Tuning a minibinder against a bacterial RNA-binding protein

The target is an RNA-binding protein from a Desulfobacteraceae bacterium, or possibly one domain of it. The site spans several beta strands with exposed hydrophobic side chains, an adjoining loop and the C-terminal tail.

The target sequence: MEAEEMVGRAARALAVHPEALTIREISGKRVSIVELTVSPEDFKTFSNRRKKDAETLRDITAAAAKKLNKILVLEIVGQTQPKWAL

The starting minibinder, 75 residues long: MEREIFVIDPNGNVEALNPDDFEVVVVLSRDSIRALLSQGVSPQEAARELGDRVYRVIEPDDGYWVFARRRRDLQ

All structures and binding effects here come from computer predictions, not laboratory measurements. Each design adds mutations to the running best, which at first is the starting binder. Mutations always refer to the binder.

The first design is E23D/E49K. E23 only grazes target L86, while E49, on the binder's second helix, hydrogen-bonds to the backbone of target K29, R30 and V31 and forms a salt bridge with R30. If you make these mutations, predicted binding drops sharply. No reliable bound structure emerges. A lysine probably suits neither the backbone NH groups nor the positive charge of that target loop, though E23D may contribute.

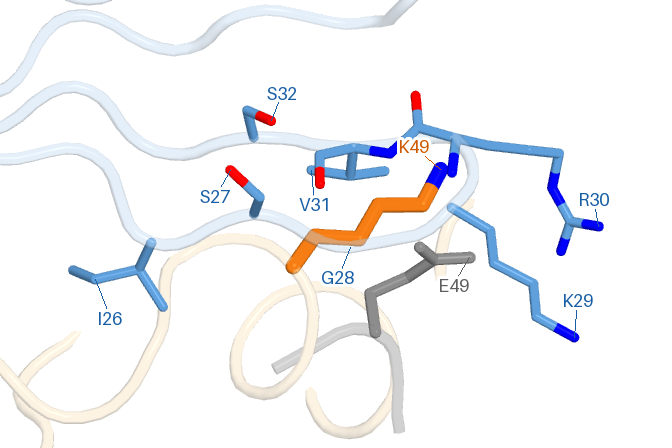
E49K overlaid on the earlier pose, with the old side chain gray, the new one orange and target residues I26 through S32 blue. Each close-up shows one of several predicted models, with close polar atoms joined by dashes; a bond that most other predictions lack is treated as absent in the text.

Q39P/L50Q changes a first-helix residue resting on target I71 and a second-helix leucine lying against target I26 and I33. The pair is predicted to strongly disfavor binding, and the binder's placement becomes uncertain. Proline can disrupt a helix, and glutamine is a poor partner for isoleucines, so either could be responsible.

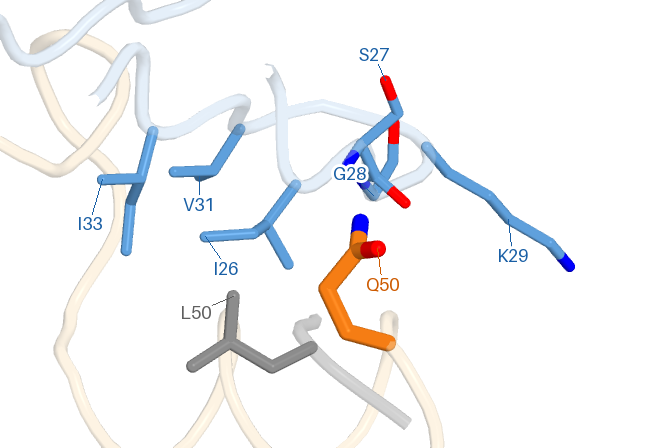
L50Q overlaid on the earlier pose, near target I26, V31 and I33.

In P19L/S32Y, the loop proline being replaced touches target L86, and the first-helix serine hydrogen-bonds to target E75 and the backbone of L74. With these mutations, the modelled binder grips far worse and finds no convincing position. Tyrosine may be too large for a spot where serine sits close to the target's backbone.

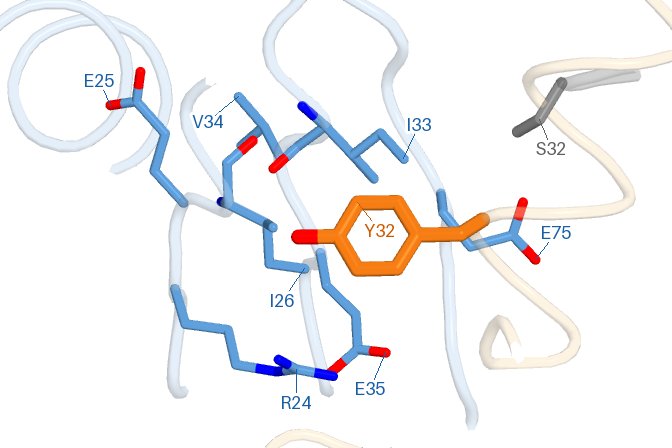
Binder S32Y overlaid on the earlier pose, with target I26, I33, E35 and E75.

L36F/E49Q alters the leucine that meets target V73 and the glutamate that holds the target loop. In silico, affinity falls far below the running best, with no dependable complex to inspect. Glutamine keeps glutamate's shape but lacks its charge, and phenylalanine may crowd V73; both are plausible costs.

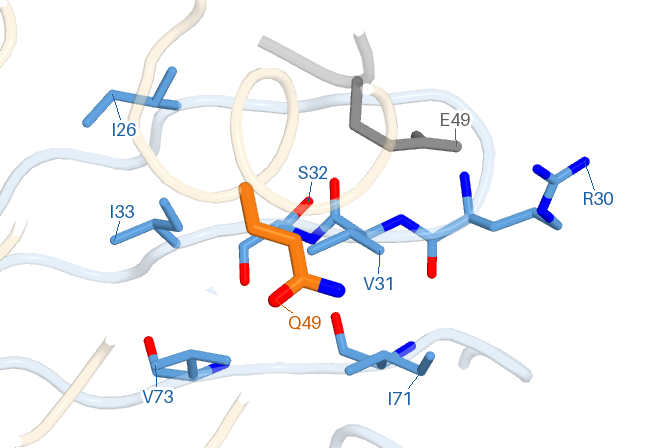
E49Q overlaid on the earlier pose, with target R30, V31 and I33.

Next is E23Q/L36E/L50S/V66I. On the target, E23 brushes L86, L36 meets V73, L50 covers I26 and I33, and V66 touches W84. Make these changes and computed binding goes down steeply, leaving the docking unresolved. The likeliest reason is that polar side chains replace both leucines facing the hydrophobic strands.

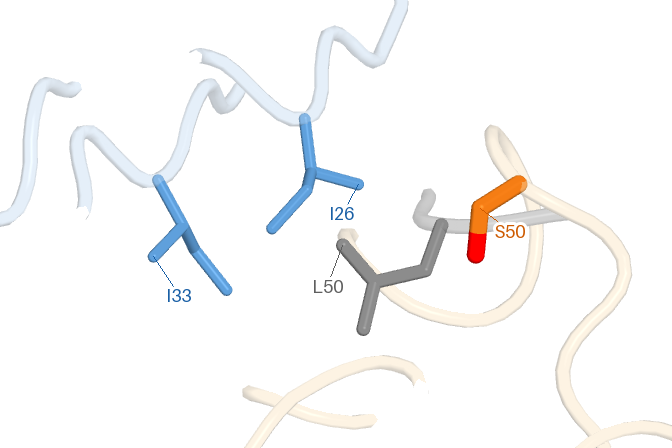
L50S overlaid on the earlier pose, beside target I26 and I33.

P19M/L28N/S32I/E59L replaces residues that contact the target at L86, I33, the L74–E75 stretch and W84, respectively. Together they heavily disfavor predicted binding, and no clear binding mode remains. Asparagine may be too polar for target I33, while isoleucine cannot supply the hydrogen bonds of serine's hydroxyl.

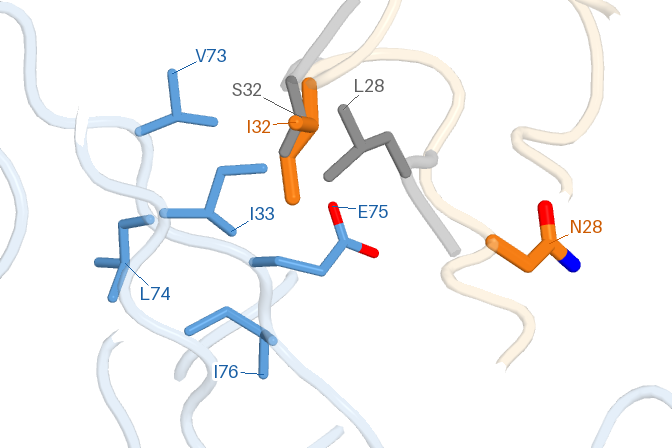
S32I and L28N overlaid on the earlier pose, with target I33 and V73 through I76.

V24E/E49D/E59V/A68L shortens the acid at the target loop and changes residues along the target's tail: V24 touches W84 and L86, E59 touches W84, and A68 skims L86. With this set, the predicted grip is much weaker. Without a trustworthy structure, the loss cannot be assigned to any one mutation.

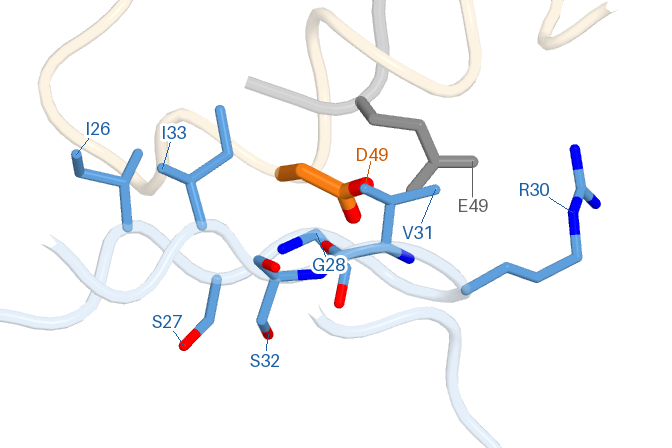
E49D overlaid on the earlier pose, near target G28, R30 and V31.

P19M/L36E/E49L/Y64W changes the binder's contacts with target L86, V73, the K29–V31 stretch and W84, respectively. In silico, affinity declines drastically relative to the running best, and the binder has no settled placement. The chemistry looks inverted, with an acid facing hydrophobic V73 and a leucine facing the loop's hydrogen-bond donors.

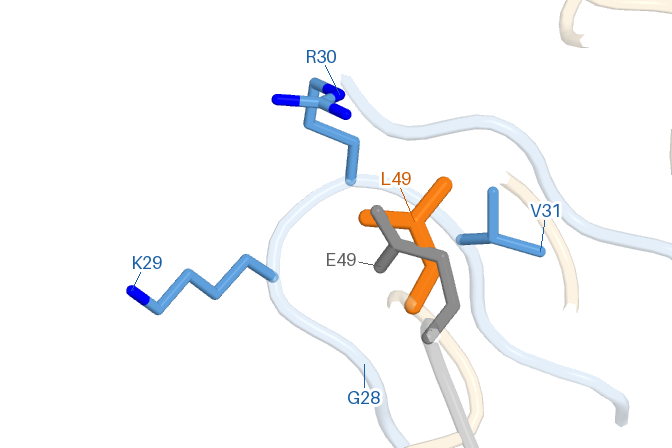
E49L overlaid on the earlier pose, beside target G28 through V31.

S29K/E49D changes a loop serine that hydrogen-bonds to target E75 through both backbone and side chain, along with the glutamate paired with target R30. If you make these mutations, predicted binding goes up, and this becomes the running best.

Binder K29 keeps the backbone bond, lies along E75, forms a salt bridge with it and hydrogen-bonds to the backbone of target I76. D49 gives up the R30 salt bridge but retains the bonds to the target backbone and fits against G28 through V31. Binder L36 also reaches target V31. The new charge pair and a snugger loop fit may both help. Evidently, aspartate at 49 can be accommodated, despite its earlier showing in other company.

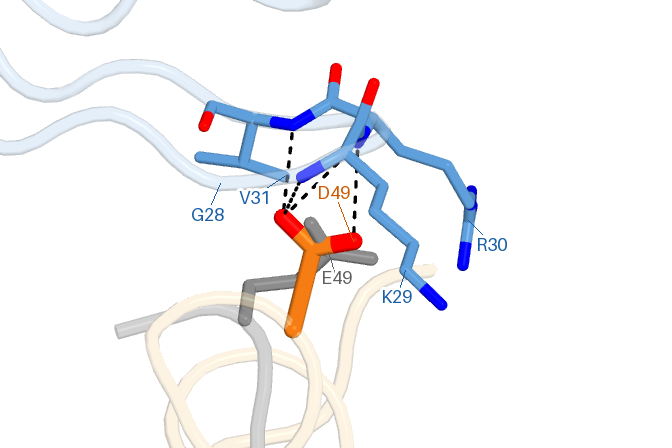
E49D with target G28, K29, R30 and V31.

F6P/Q39A/Q44L/D52L comes on top of that pair. Of the old residues, only Q39 has a steady target contact, with I71. The combination favors predicted binding and is carried forward as the running best. A39 still touches I71, L52 grazes target I26, and binder L50 gains target S27. Meanwhile, L36 loses target V31, and E59 and V66 leave target W84. These small exchanges do not clearly explain the gain.

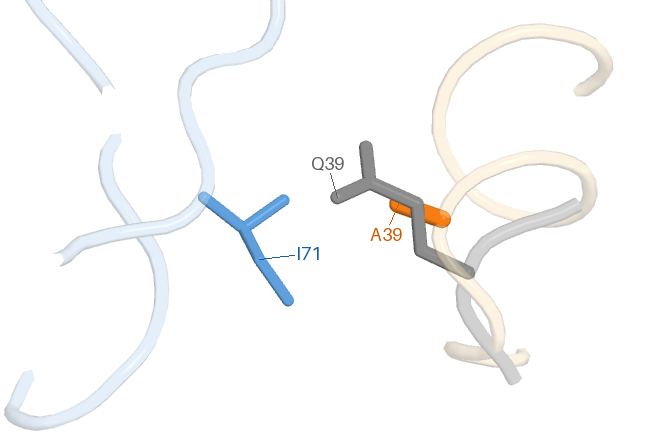
Q39A beside target I71.

R71K/L74A changes loop residues near the binder's C-terminus, neither in regular contact with the target. With these mutations, the modelled binder grips about the same, so the running best stands. The new side chains also stay off the target, which probably explains the indifference.

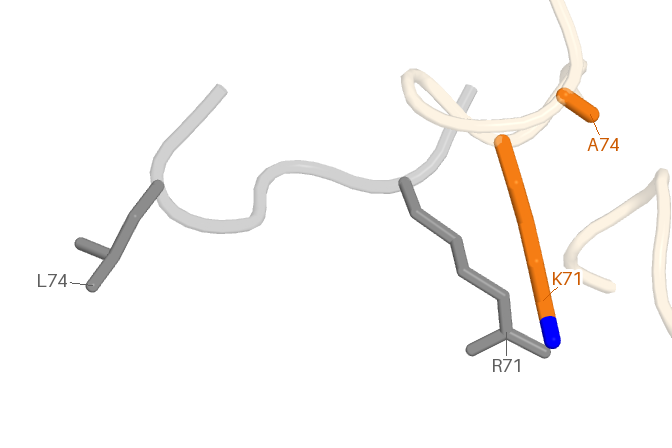
R71K and L74A, with no target residue near enough to draw.

In R34M/L36A/D49E/A68P, the original R34 sits near the similarly charged target R49, L36 meets target V73, D49 holds the target loop and A68 skims target L86. In silico, affinity ends up far below the running best, with no credible bound arrangement. Glutamate at 49 was workable at the start, so suspicion falls more on the trimmed leucine or on proline within a binder strand.

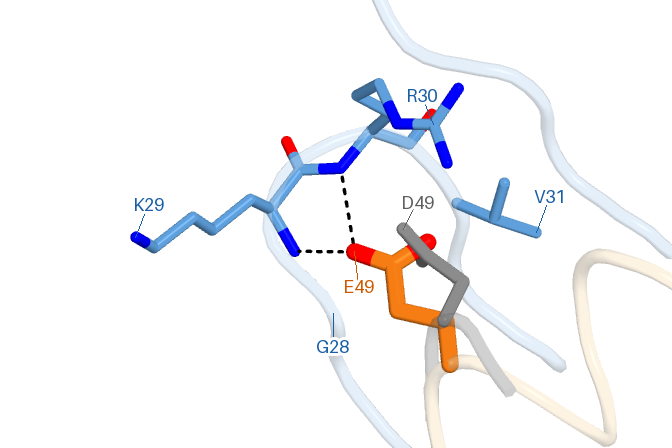
D49E with target G28 through V31.

L17D/V25K/K29D/L50F comes next. L17 has no steady partner, V25 bonds through its backbone to target R24 and touches I26, binder K29 pairs with target E75, and L50 covers target I26, S27 and I33. Make these swaps and predicted binding plunges. D29 now puts negative charge beside E75, and binder S32 loses its bond to target L74. F50 touches more of the target, but D49 no longer rests on V31. Charge repulsion is a likely cause, perhaps with crowding by the ring.

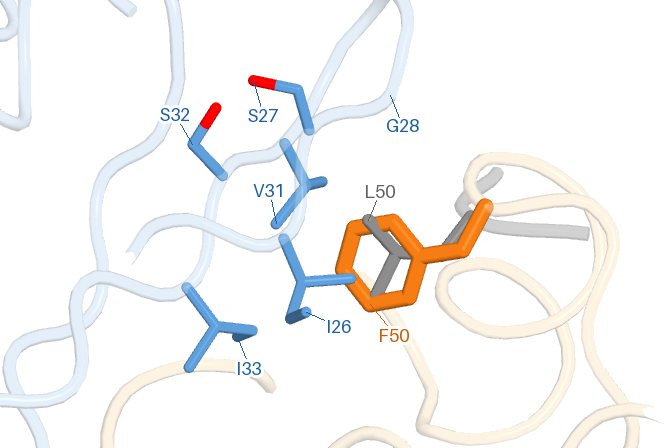
L50F among target I26, S27, G28, V31 and I33.

V54H/E59V changes a strand residue and a loop residue, neither steadily touching the target in the running best. The pair strongly disfavors binding in the prediction. Neither replacement gains a steady contact. Elsewhere, binder V41 takes over from D49 in packing against target V31, and V66 takes over from Y64 at target W84. The contacts do not explain so large a loss; an effect on the binder's own fold is possible.

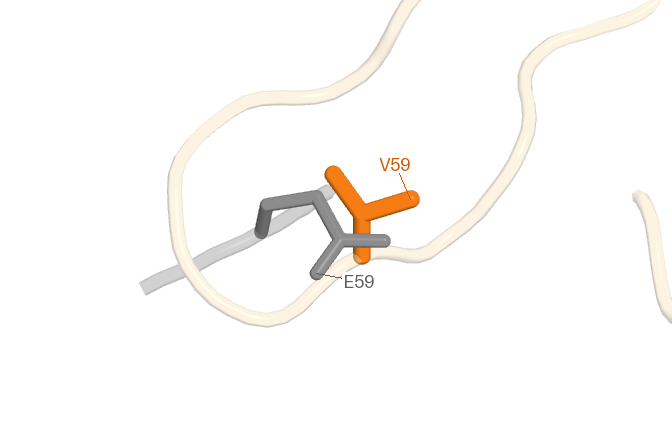
E59V, with no target residue within drawing range.

E23A/V24E alters neighbors on a binder strand, where E23 has no lasting contact and V24 touches target L86. With this pair, the expected grip is about the same, and the running best is kept. E24 makes no steady contact, and binder L17, P19 and F22 meet target W84 as Y64 leaves it. The tail seems able to trade partners, possibly offsetting lost contacts with target L86 and I26.

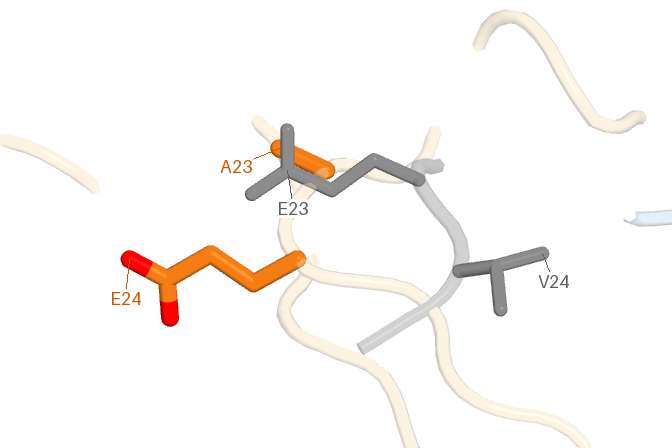
V24E and E23A, with the old binder overlaid on the new pose and no target residue close enough to show.

V27H/L36M/D49A/L50P replaces the residues lying against target W84, V73, the G28–V31 stretch and the I26/I33 patch, respectively. In silico, affinity declines steeply against the running best. The binder shifts, H27 hydrogen-bonds to target E35 and the K83 backbone, and M36 touches target V31 and V73. However, A49 and P50 lose hold of the target, and the bond from binder V25 to target R24 disappears. Releasing the second helix probably outweighs the new contacts.

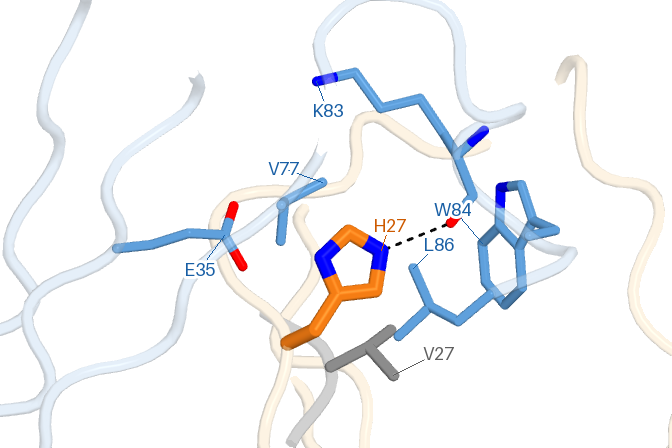
V27H with target E35, V77, K83, W84 and L86.

V27I/K29L changes the valine on target W84 and the lysine that engages target E75 and I76. If you make these mutations, computed binding goes down. The binder moves, I27 rests on target K83, and L29 hardly reaches E75. Losing the lysine's salt bridge and hydrogen bonds is the likely cost, though V27I may share the blame.

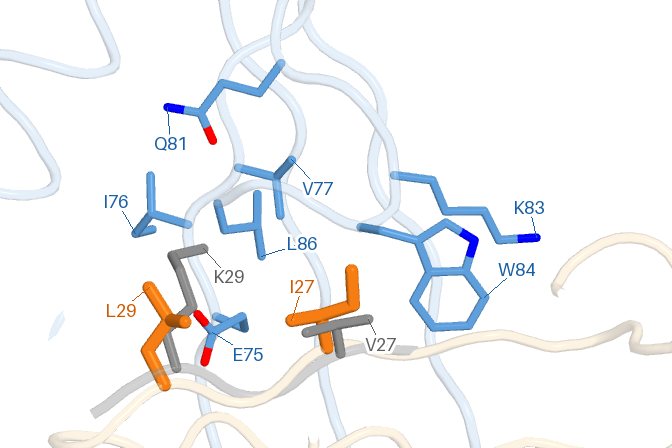
K29L and V27I with target E75, I76, K83 and W84.

In I5A/S32A/L36A/L50K, the outgoing I5 touches target L86, binder S32 bonds to target L74 and E75, and the leucines cover target V73, I26, S27 and I33. These interface mutations greatly disfavor predicted binding, leaving no well-defined complex. The alanines remove a hydroxyl and hydrophobic bulk, while lysine brings charge to a greasy patch, so several losses probably add up.

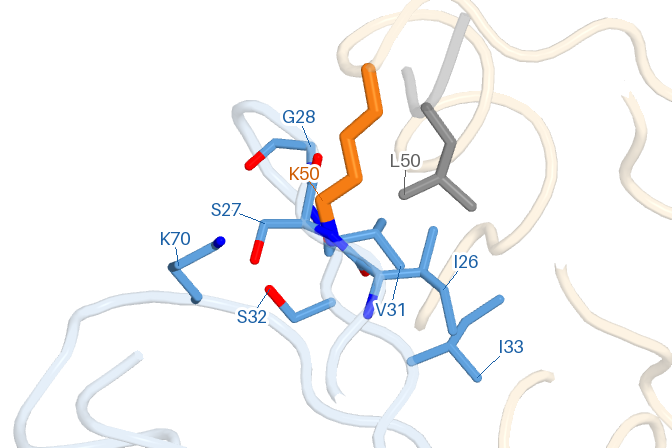
L50K overlaid on the earlier pose, near target I26, S27, V31 and I33.

F22V/V26L/S32D/Y64F changes a light contact with target L86, a valine on target I26 and I33, the serine bonded to target L74 and E75, and a tyrosine on target W84. With these mutations, the modelled grip is far worse. The binder is displaced: D32 forms a salt bridge with target R49, L26 meets target I33, V73 and E75, and V22 and F64 have no steady partners. Binder V25 loses target R24, and L28 loses target I33. Repulsion between D32 and E75, or the extra bulk at 26, may push the binder out of register.

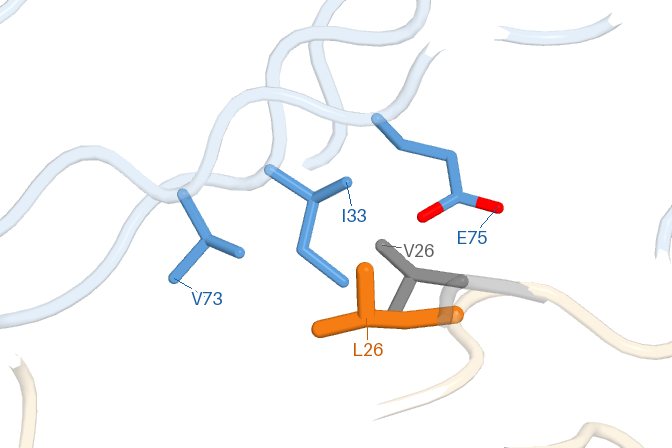
V26L with target I33, V73 and E75, the old binder overlaid on the new pose.

The best design overall combines S29K/E49D with F6P/Q39A/Q44L/D52L. It is predicted to bind far better than the start, with a confidently modelled interface.

Its sequence: MEREIPVIDPNGNVEALNPDDFEVVVVLKRDSIRALLSAGVSPLEAARDLGLRVYRVIEPDDGYWVFARRRRDLQ

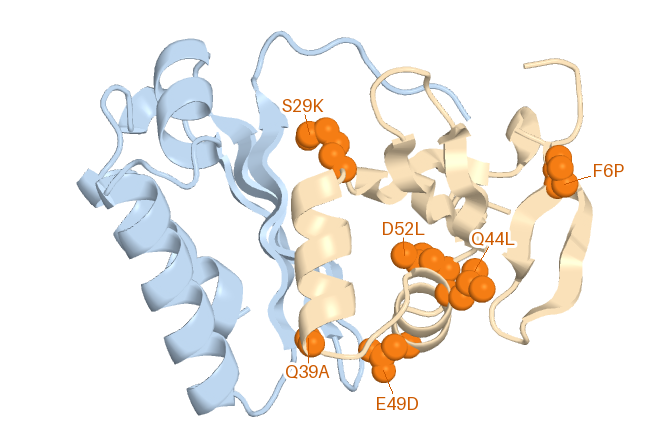
The whole final complex, with the target pale blue, the binder pale orange and side chains that differ from the start as orange spheres.

The predictions favor a binder that covers this target's hydrophobic strands with aliphatic side chains: V26 and L50 on target I26 and I33, L28 on I33, and L36 on V73. Polar anchors surround that core. Binder V25 offers a backbone hydrogen bond to target R24, a lysine at 29 complements target E75, and a small serine at 32 bonds to E75 and the neighboring backbone. An acid at 49, aspartate in the best design, holds the backbone of target K29 through V31. Contacts with the tail's W84 and L86 look more negotiable, and alanine suffices at binder position 39.

Because every design changed several residues, these preferences are inferences. Taken together, the predictions argue against polar residues or proline at 50, an acid or alanine at 36, bulk or negative charge at 32, and losing either the positive charge at 29 or the negative charge at 49. They also favor caution with residues off the interface, which may help hold the binder in shape.